User: The target is general stress protein 26 from an unclassified Aquimarina.

Target sequence: MVKVTKNNIRNTIEEIQNAILITKLGYLPPHISLLQTKEFDNKGNIWFLSDKYSVCNQDLLISNEATLIYSKPESSYFLSLFGKGEIIDDPEKLEELYNEEDVTYVKKREKETLTAIKFEILKADYWDDLNRESNTIFTKDYLE

Starting binder: MRDHARRVLARLDEVDVAGLPDDARDYYHRIRYESQYIYDNADDLTSEEDLDFVLIVQVSVFVFFQYLRAQ

Co-folded model of the target and the binder:
């Protein structure tokens, strides 16, 4: 069995650009959003651009707990990250995440509603073989 | 793709559907339909949009079995 570490998490996230964010936890169905990963920073937080009217953004304002999934189509392997999503509208951070390719067309309206999601990882698990086996990589201490 | 969808369908077929609450049963039927669609059309689901759909269905199935585990 291959041992999975925090370095393997970063490699997985950087290799797989599209992430699935699961919000409205505790409900069936929850809400599932496809987001492009903008940054995995040196503090271990994952950043996305979002719209303040998006479903995931609205869900996070009600309950900030979320699950983030990194996987490839046709793969039985899932990196599952449980954590907290925080809505960030700091213009300096938004400009840092925003790139030139996002500027054209209807970007003026999108820029007025543009926010970021900062995802803090609290628990990381790998799942394999059609969800039959899991391996917890780490759990952050909740005494904070 | 087709072999993975076949394995998903086999696992879904083991679920006691009659025993599910209404919202879980509705969710089950949706993911089963979507998984069957992927199986039937696997050779044709090749665009980036198709692969995003496959990934979303794959995660939806994962969510369902996590729900069952918590029961």
């Amino acid at each position: 069995m291959v041992k999975v570490t925090k370095n393997n998490i970063r490699n997985t996230i950087e290799e797989i650009q599209n992430a699935i964010l699961i919000t409205k936890l505790g409900y069936l169905p929850p809400h599932i959003s496809l987001l492009q990963t903008k940054e995995f920073d040196n503090k271990g937080n994952i950043w996305f651009l979002s719209d303040k009217y998006s479903v995931c953004n609205q869900d996070l304002l009600i309950s900030n707990e979320a699950t983030l999934i990194y996987s490839k189509p046709e793969s039985s392997y899932f990196l599952s990250l449980f954590g907290k999503g925080e809505i960030i509208d700091d213009p300096e951070k938004l400009e840092e995440l925003y790139n030139e390719e996002d500027v054209t067309y209807v970007k003026k309206r999108e820029k007025e509603t543009l926010t970021a999601i900062k995802f803090e990882i609290l628990k990381a698990d790998y799942w394999d073989d059609l969800n039959r086996e899991s391996n917890t990589i780490f759990t952050k201490d909740y005494l904070e | 793709m087709r072999d993975h969808a076949r394995r998903v369908l086999a696992r879904l077929d083991e679920v006691d559907v009659a025993g599910l609450p209404d919202d879980a049963r509705d969710y089950y039927h949706r993911i089963r339909y979507e998984s069957q669609y992927i199986y039937d059309n696997a050779d044709d689901l090749t665009s980036e949009e198709d692969l995003d759909f496959v990934l979303i269905v794959q995660v939806s199935v994962f969510v369902f079995f996590q729900y069952l585990r918590a029961q």

Model: All structures and binding changes here are computed predictions, not lab measurements.

User: In the binder's third helix, L55 touches target I20, S71 and P73, F62 touches target I69, F78 and W127, and R69 also meets W127. Would the L55M/F62L/R69P variant be expected to bind less well than the starting design, our initial reference?

Model: Yes, far weaker binding is predicted. No reliable bound arrangement emerges. Proline may disturb the helix and leucine may underfill the aromatic site, but the swaps' effects cannot be separated.

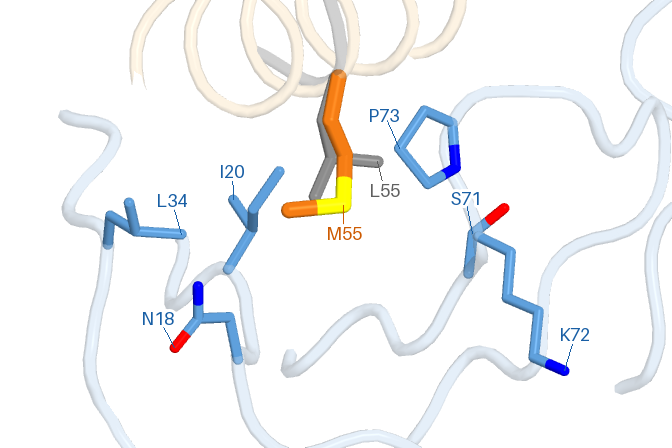
L55M near target I20, S71 and P73, with the old side chain gray, the new one orange and target residues blue. Only one of the repeated predictions is pictured each time, with dashes for its possible hydrogen bonds; the description keeps to bonds found in a majority of the models.

User: Does L55K alone, at that same contact with target I20, S71 and P73, compromise recognition?

Model: Yes, predicted recognition is compromised. Lysine still reaches I20 and hydrogen-bonds to S71, but binder Q58 loses its bonds to the target backbone at K72 and E74. A charged side chain probably suits this partly nonpolar spot less well.

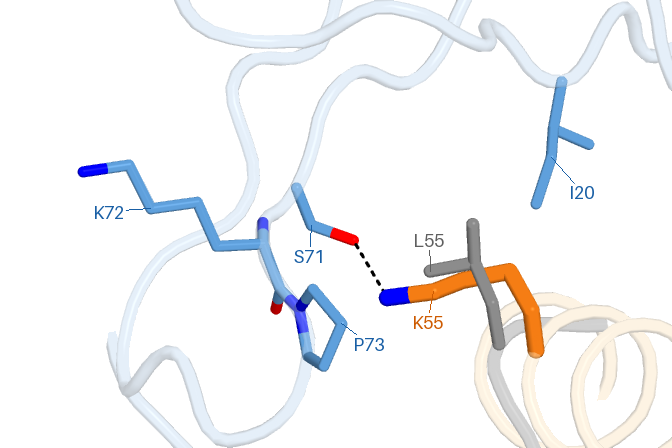
L55K beside target I20, S71, K72 and P73.

User: Binder V8, in the first helix, only grazes target L130. Does V8Y do anything to binding at all?

Model: Yes, it strengthens predicted binding, and this variant becomes the reference. Tyrosine rests against L130, and binder H4 gains contact with target S75. The larger side chain likely spans a gap that valine leaves open.

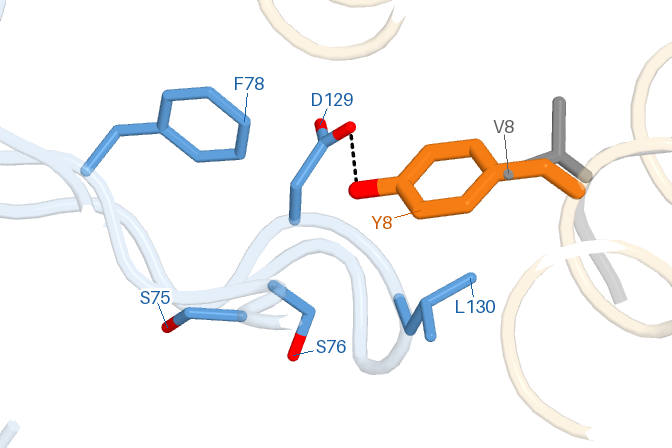
V8Y with target S75, D129 and L130.

User: Binder E14, in the first helix, forms a salt bridge with target R132. In the third, S60 brushes target I32 and Y67 lies against target L28. Is the binder worse after E14Q/S60D/Y67F?

Model: No, it is predicted to bind better, so all three swaps join V8Y in the reference. Q14 has no stable target contact, D60 still only brushes I32, and F67 keeps L28. Phenylalanine may suit that nonpolar neighbor, but no swap is isolated, and the contacts do not explain the gain: some disappear, including binder H4 with target S75.

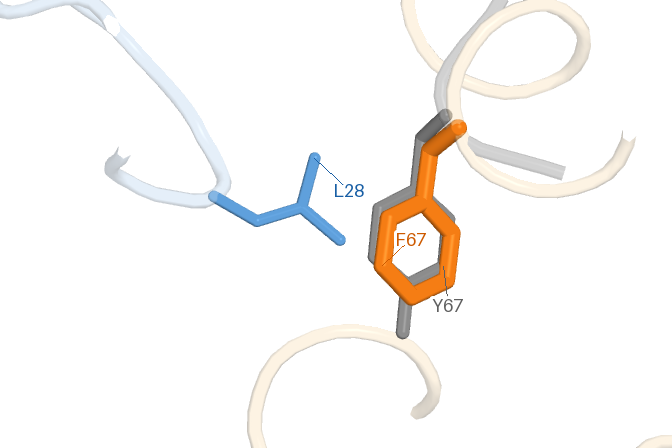
Y67F next to target L28.

User: Binder A24, in the second helix, skims target L28. In the third, L55 now touches target I20 and S71, and V59 sits against target I20 and I69. Predict the consequence of A24V/L55E/V59T for target engagement.

Model: Much weaker engagement is predicted, with no dependable placement of the binder. Putting a charge and a hydroxyl against the target's isoleucines plausibly spoils hydrophobic packing, though A24V could contribute.

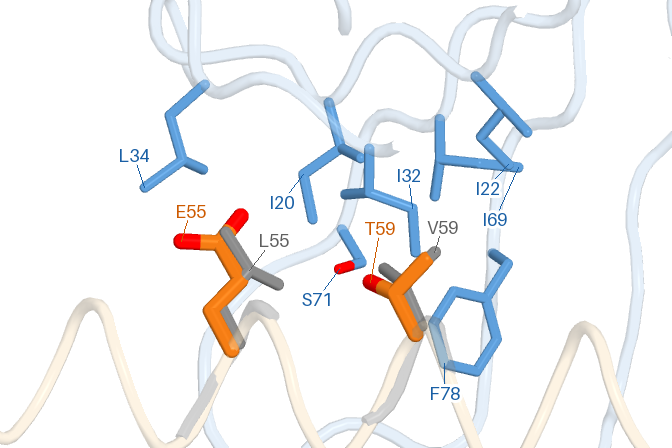
V59T and L55E among target I20, I69 and S71.

User: How's binding affected by L55A, which shortens the binder's side chain at target I20 and S71?

Model: Very negatively, in the prediction. Alanine hardly reaches I20, and binder Q58 loses hydrogen bonds to target S71 and the K72 backbone. Leucine's bulk seems both to cover I20 and to support the neighboring polar contacts.

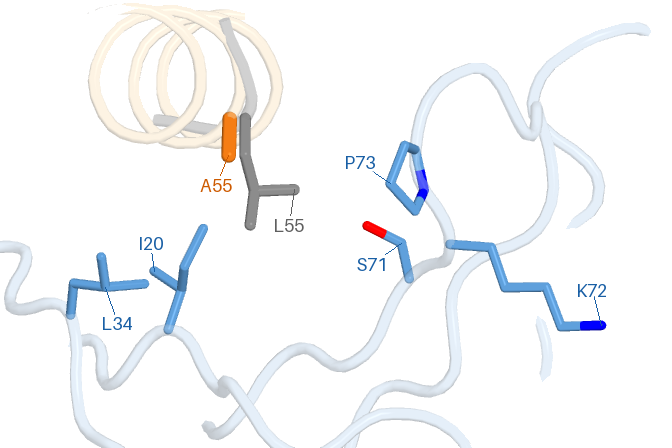
L55A facing target I20, L34 and S71.

User: Binder L51, in the third helix, leans on target P73. Would the L51P variant be expected to bind less well than the reference?

Model: Yes, weaker binding is predicted. Proline makes only glancing contact with P73. Lost nonpolar packing is a likely cause, perhaps along with proline's constraint on the backbone.

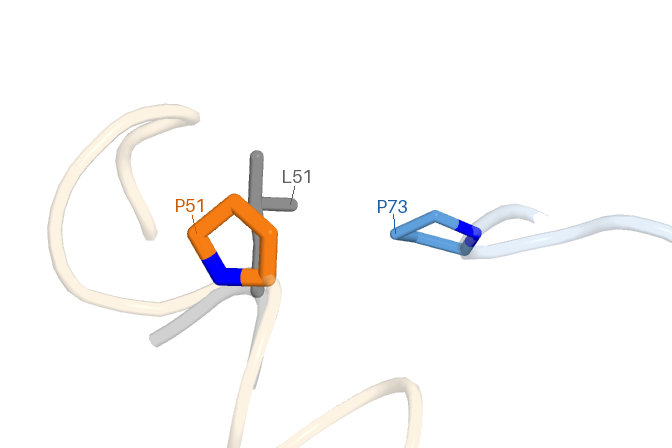
L51P opposite target P73.

User: Does L55Q, replacing the binder's leucine against target I20 and S71, compromise recognition?

Model: Yes, modelled recognition suffers badly. Glutamine touches I20 and bonds to the S71 backbone, but binder Q58 loses its own bond to S71, and binder L51 leaves target P73. The new polar contact apparently cannot repay the disturbance around it.

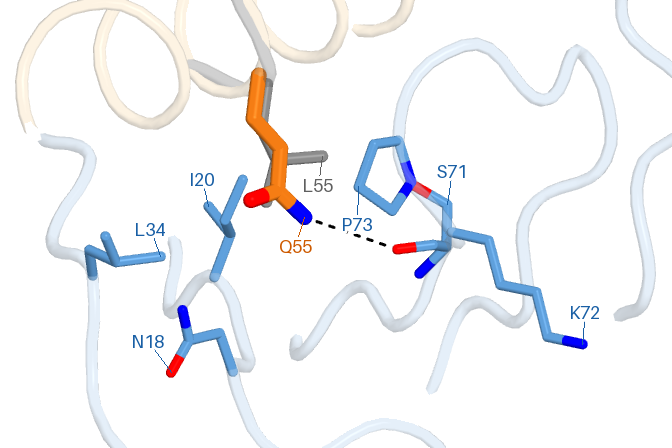
L55Q amid target I20, S71 and P73.

User: Binder H4, in the first helix, contacts target E74, while L51 and R69 meet target P73 and W127 respectively. Does H4L/L51A/R69L do anything to binding?

Model: Yes, it weakens predicted binding. L4 and A51 retain their partners, but L69 has no lasting target contact, and binder Q58 loses its bond to target S71. Those losses may matter, although no single swap can be blamed.

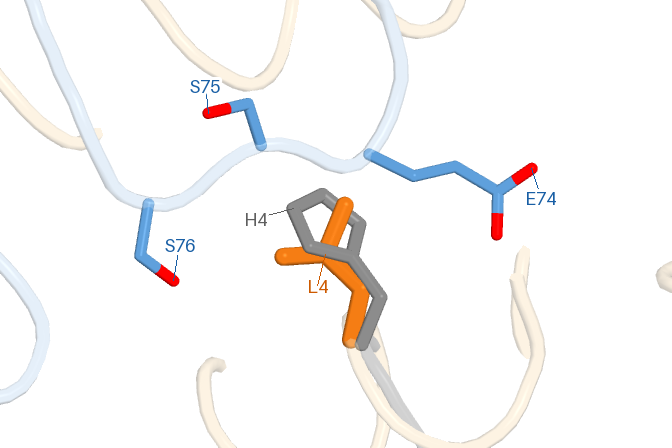
H4L alongside target E74, S75 and S76.

User: Binder M1, in the loop that begins the chain, touches target E74 and hydrogen-bonds to it through its own backbone. Is the binder worse than the reference after M1K?

Model: Yes, it is expected to bind worse. Lysine keeps both interactions but forms no salt bridge with E74, so a nearby opposite charge is no guarantee of a gain. Binder L51 loses target P73, yet the contacts at the swap itself do not explain the decline.

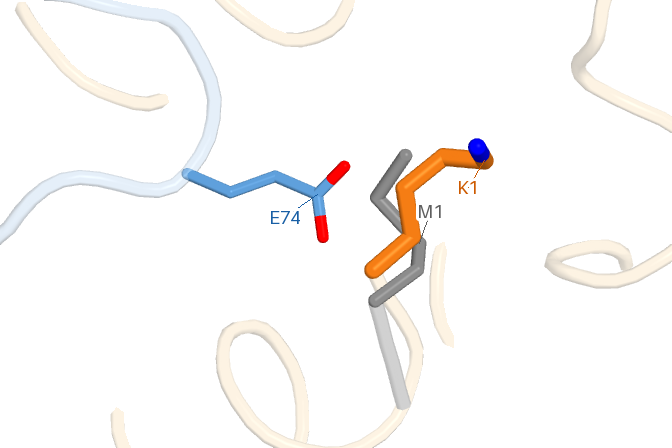
M1K by target E74.

User: Binder D23, in the second helix, lies just within reach of target L28. Predict the consequence of D23G for target engagement.

Model: Essentially no change is predicted, and the reference keeps D23. Glycine is similarly marginal to L28, suggesting that this side chain contributes little to the interface.

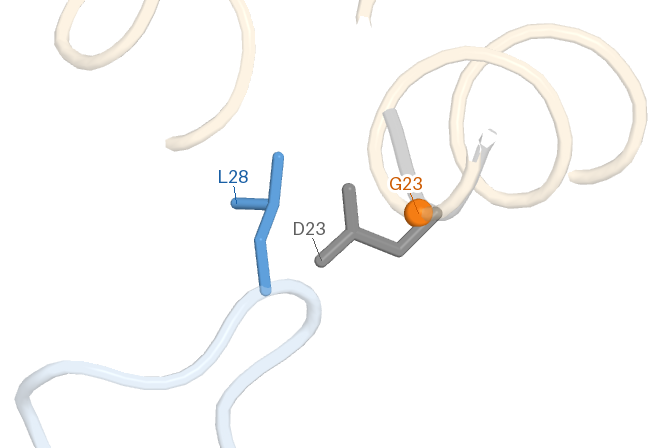
D23G near target L28.

User: Binder Y27, in the second helix, rests on target L28 and P29. L55 meets target I20 and S71, and F62 meets target I69, F78 and W127. How's binding affected by Y27V/L55G/F62E?

Model: Predicted binding falls sharply, and no convincing complex forms. Two side chains shrink and a charge replaces the ring at a hydrophobic site, probably removing much of the packing. Their individual shares are unknown.

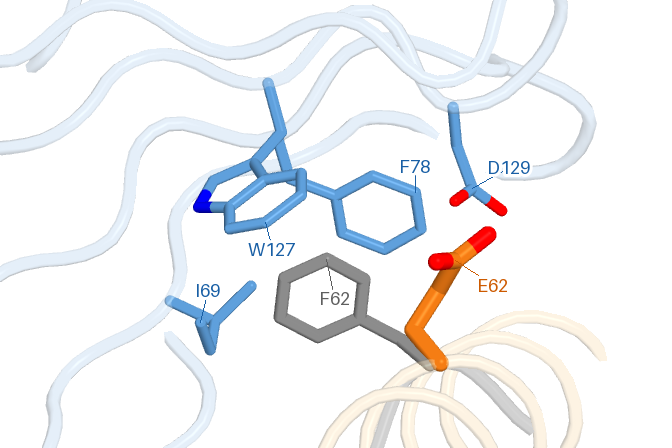
F62E laid onto the earlier design's pose, with target I69, F78, W127 and D129.

User: Binder R11, in the first helix, forms a salt bridge with target D129 but sits near the like charge of target R132. Would the R11E variant be expected to bind less well than the reference?

Model: Yes, much weaker binding is predicted. Glutamate pairs with R132 instead, while binder Q58 loses bonds to target S71 and the backbone of K72 and S75. Changing partners may shift the binder away from its fit on that loop.

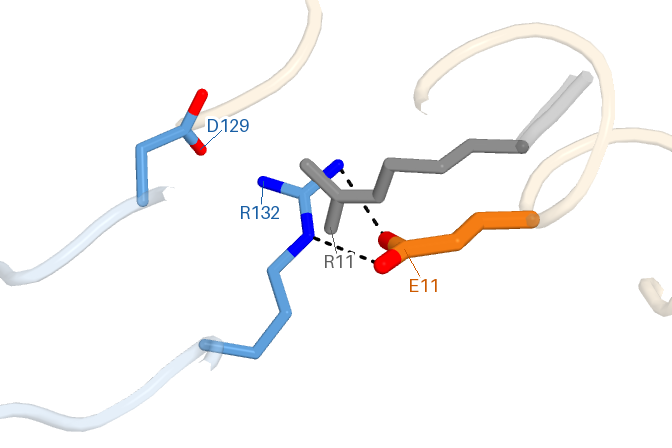
R11E with target D129 and R132.

User: Does L55I, exchanging the binder's leucine at target I20 and S71 for its isomer, compromise recognition?

Model: Yes, computed recognition is poorer. Isoleucine keeps both partners, but binder Q58 loses its bond to target S71 and its contact with target F78. Branching closer to the backbone probably alters the fit, so shape seems to count alongside hydrophobicity.

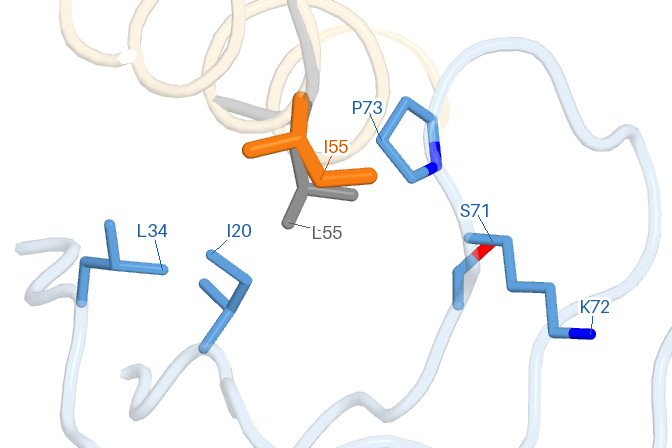
L55I against target I20, L34 and S71.

User: Binder Y27 covers target L28 and P29. Does Y27N alone do anything to binding?

Model: Yes, it is predicted to weaken it. Asparagine holds on to L28 but loses P29. Aromatic rings often stack well against proline, and a small amide likely cannot supply that surface.

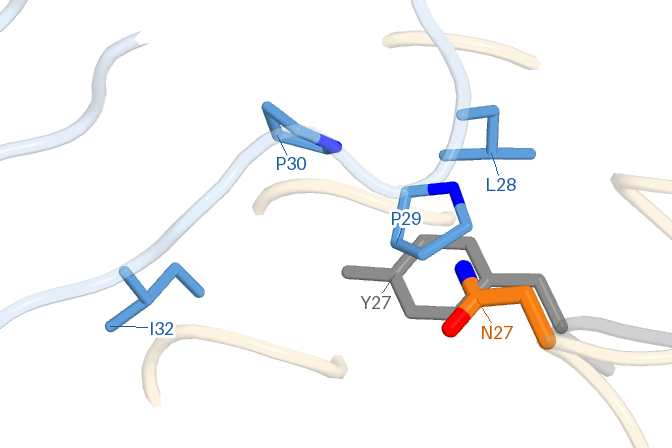
Y27N beside target L28, P29 and P30.

User: Binder H4 touches target E74, D60 grazes target I32, and F67 rests against target L28. Is the binder worse after H4R/D60R/F67Y?

Model: Yes, it is predicted to bind far worse. R60 and Y67 keep similar contacts, but R4 bonds to the target backbone at P73 and S75 and pairs with target D129. Binder R7 also pairs with D129, while binder R11 loses that salt bridge and binder M1 releases target E74. Competition for D129 may rearrange the first helix, though the other two swaps could also be costly.

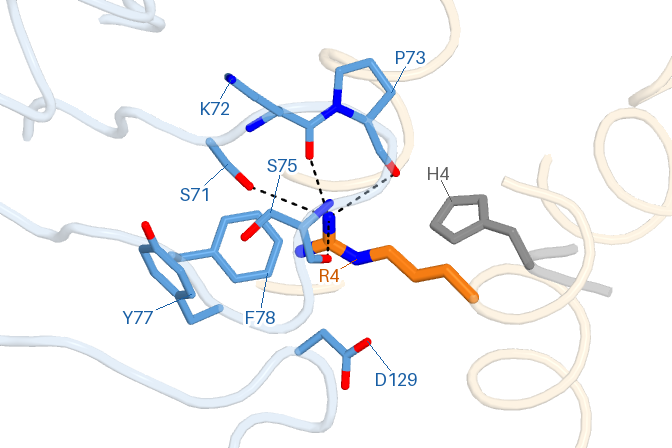
H4R among target P73, S75 and D129.

User: Predict the consequence of R11Y, replacing the binder's arginine that pairs with target D129 near target R132.

Model: Much weaker engagement is expected. Tyrosine lies against R132 and bonds to the backbone of target L130, but binder Q58 loses its interactions with target S71, K72 and F78. As with glutamate, the new contacts seem a poor substitute for the D129 salt bridge.

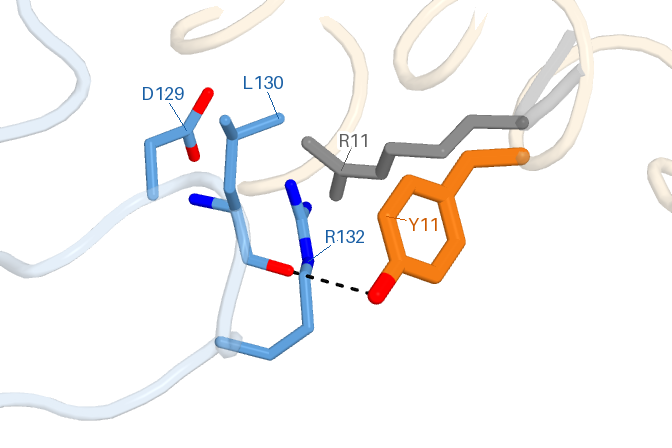
R11Y near target D129, L130 and R132.

User: Binder R11 pairs with target D129, V59 contacts target I20 and I69, and R69 lies on target W127. How's binding affected by R11E/V59H/R69K?

Model: Very negatively, by prediction. E11 switches to target R132, H59 retains both isoleucines, and K69 only skims target W127 and R132. R11E alone already brings a large predicted loss, so this variant says little about the other swaps.

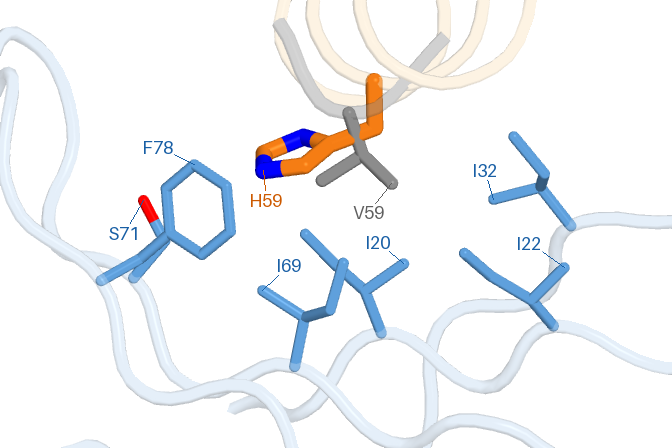
V59H facing target I20, I22 and I69.

User: Binder Q58, in the third helix, hydrogen-bonds to target S71 and the backbone of K72, E74 and S75, and touches target F78. Would the Q58M variant be expected to bind less well than the reference?

Model: Yes, far weaker binding is predicted. Methionine contacts target P73 and F78, but the hydrogen bonds vanish, as does binder M1's backbone bond to target E74. Glutamine's amide can both donate and accept hydrogen bonds, which probably explains why a nonpolar chain of similar size cannot replace it.

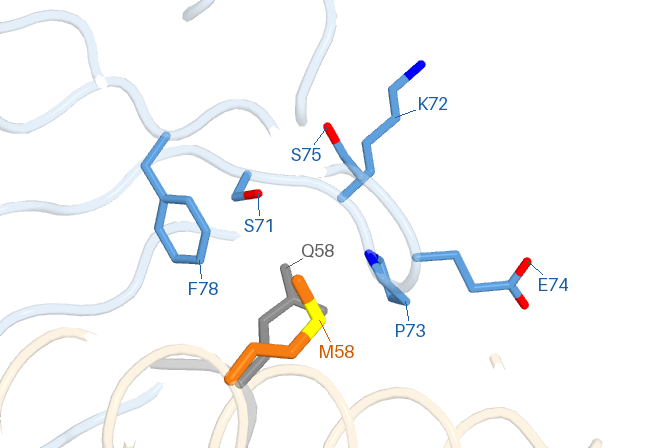
Q58M with target S71 through S75 and F78.

User: Which design comes out best overall?

Model: The reference carrying V8Y/E14Q/S60D/Y67F, which has a confidently modelled interface and is predicted to bind better than the start.

Final sequence: MRDHARRYLARLDQVDVAGLPDDARDYYHRIRYESQYIYDNADDLTSEEDLDFVLIVQVDVFVFFQFLRAQ

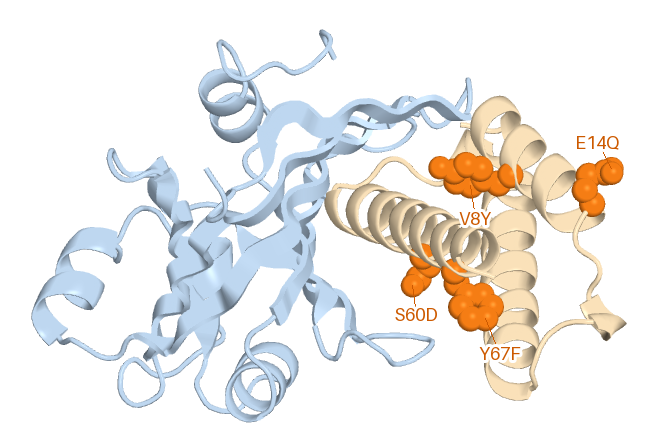
The whole final complex, with the target pale blue, the binder pale orange and side chains that differ from the start as orange spheres.

User: What does this target want from a binder?

Model: The predictions favor a helix that combines hydrophobic packing with hydrogen bonds to the target's S71 to S75 loop. Binder Q58 supplies those bonds, and L55 appears to support them while covering target I20. Leucine there outperforms alanine, lysine, glutamine and even isoleucine. On the binder's first helix, the predictions favor R11 paired with target D129, despite target R132 nearby.

Around this core, they favor binder Y27 on target L28 and P29, L51 on target P73, and M1 at target E74. Binder V59 and F62 cover the nonpolar patch of target I20, I69, F78 and W127, though the evidence for keeping them comes only from combined swaps. Tyrosine is favored over valine at binder position 8, even if its contact with target L130 is not among the final design's steady ones, and Q14, D60 and F67 are supported only as a group.

The predictions argue against shrinking L55 or making it polar, removing Q58's amide, or giving up R11's salt bridge. New contacts elsewhere are not expected to rescue a variant that loosens Q58's hold on the target loop.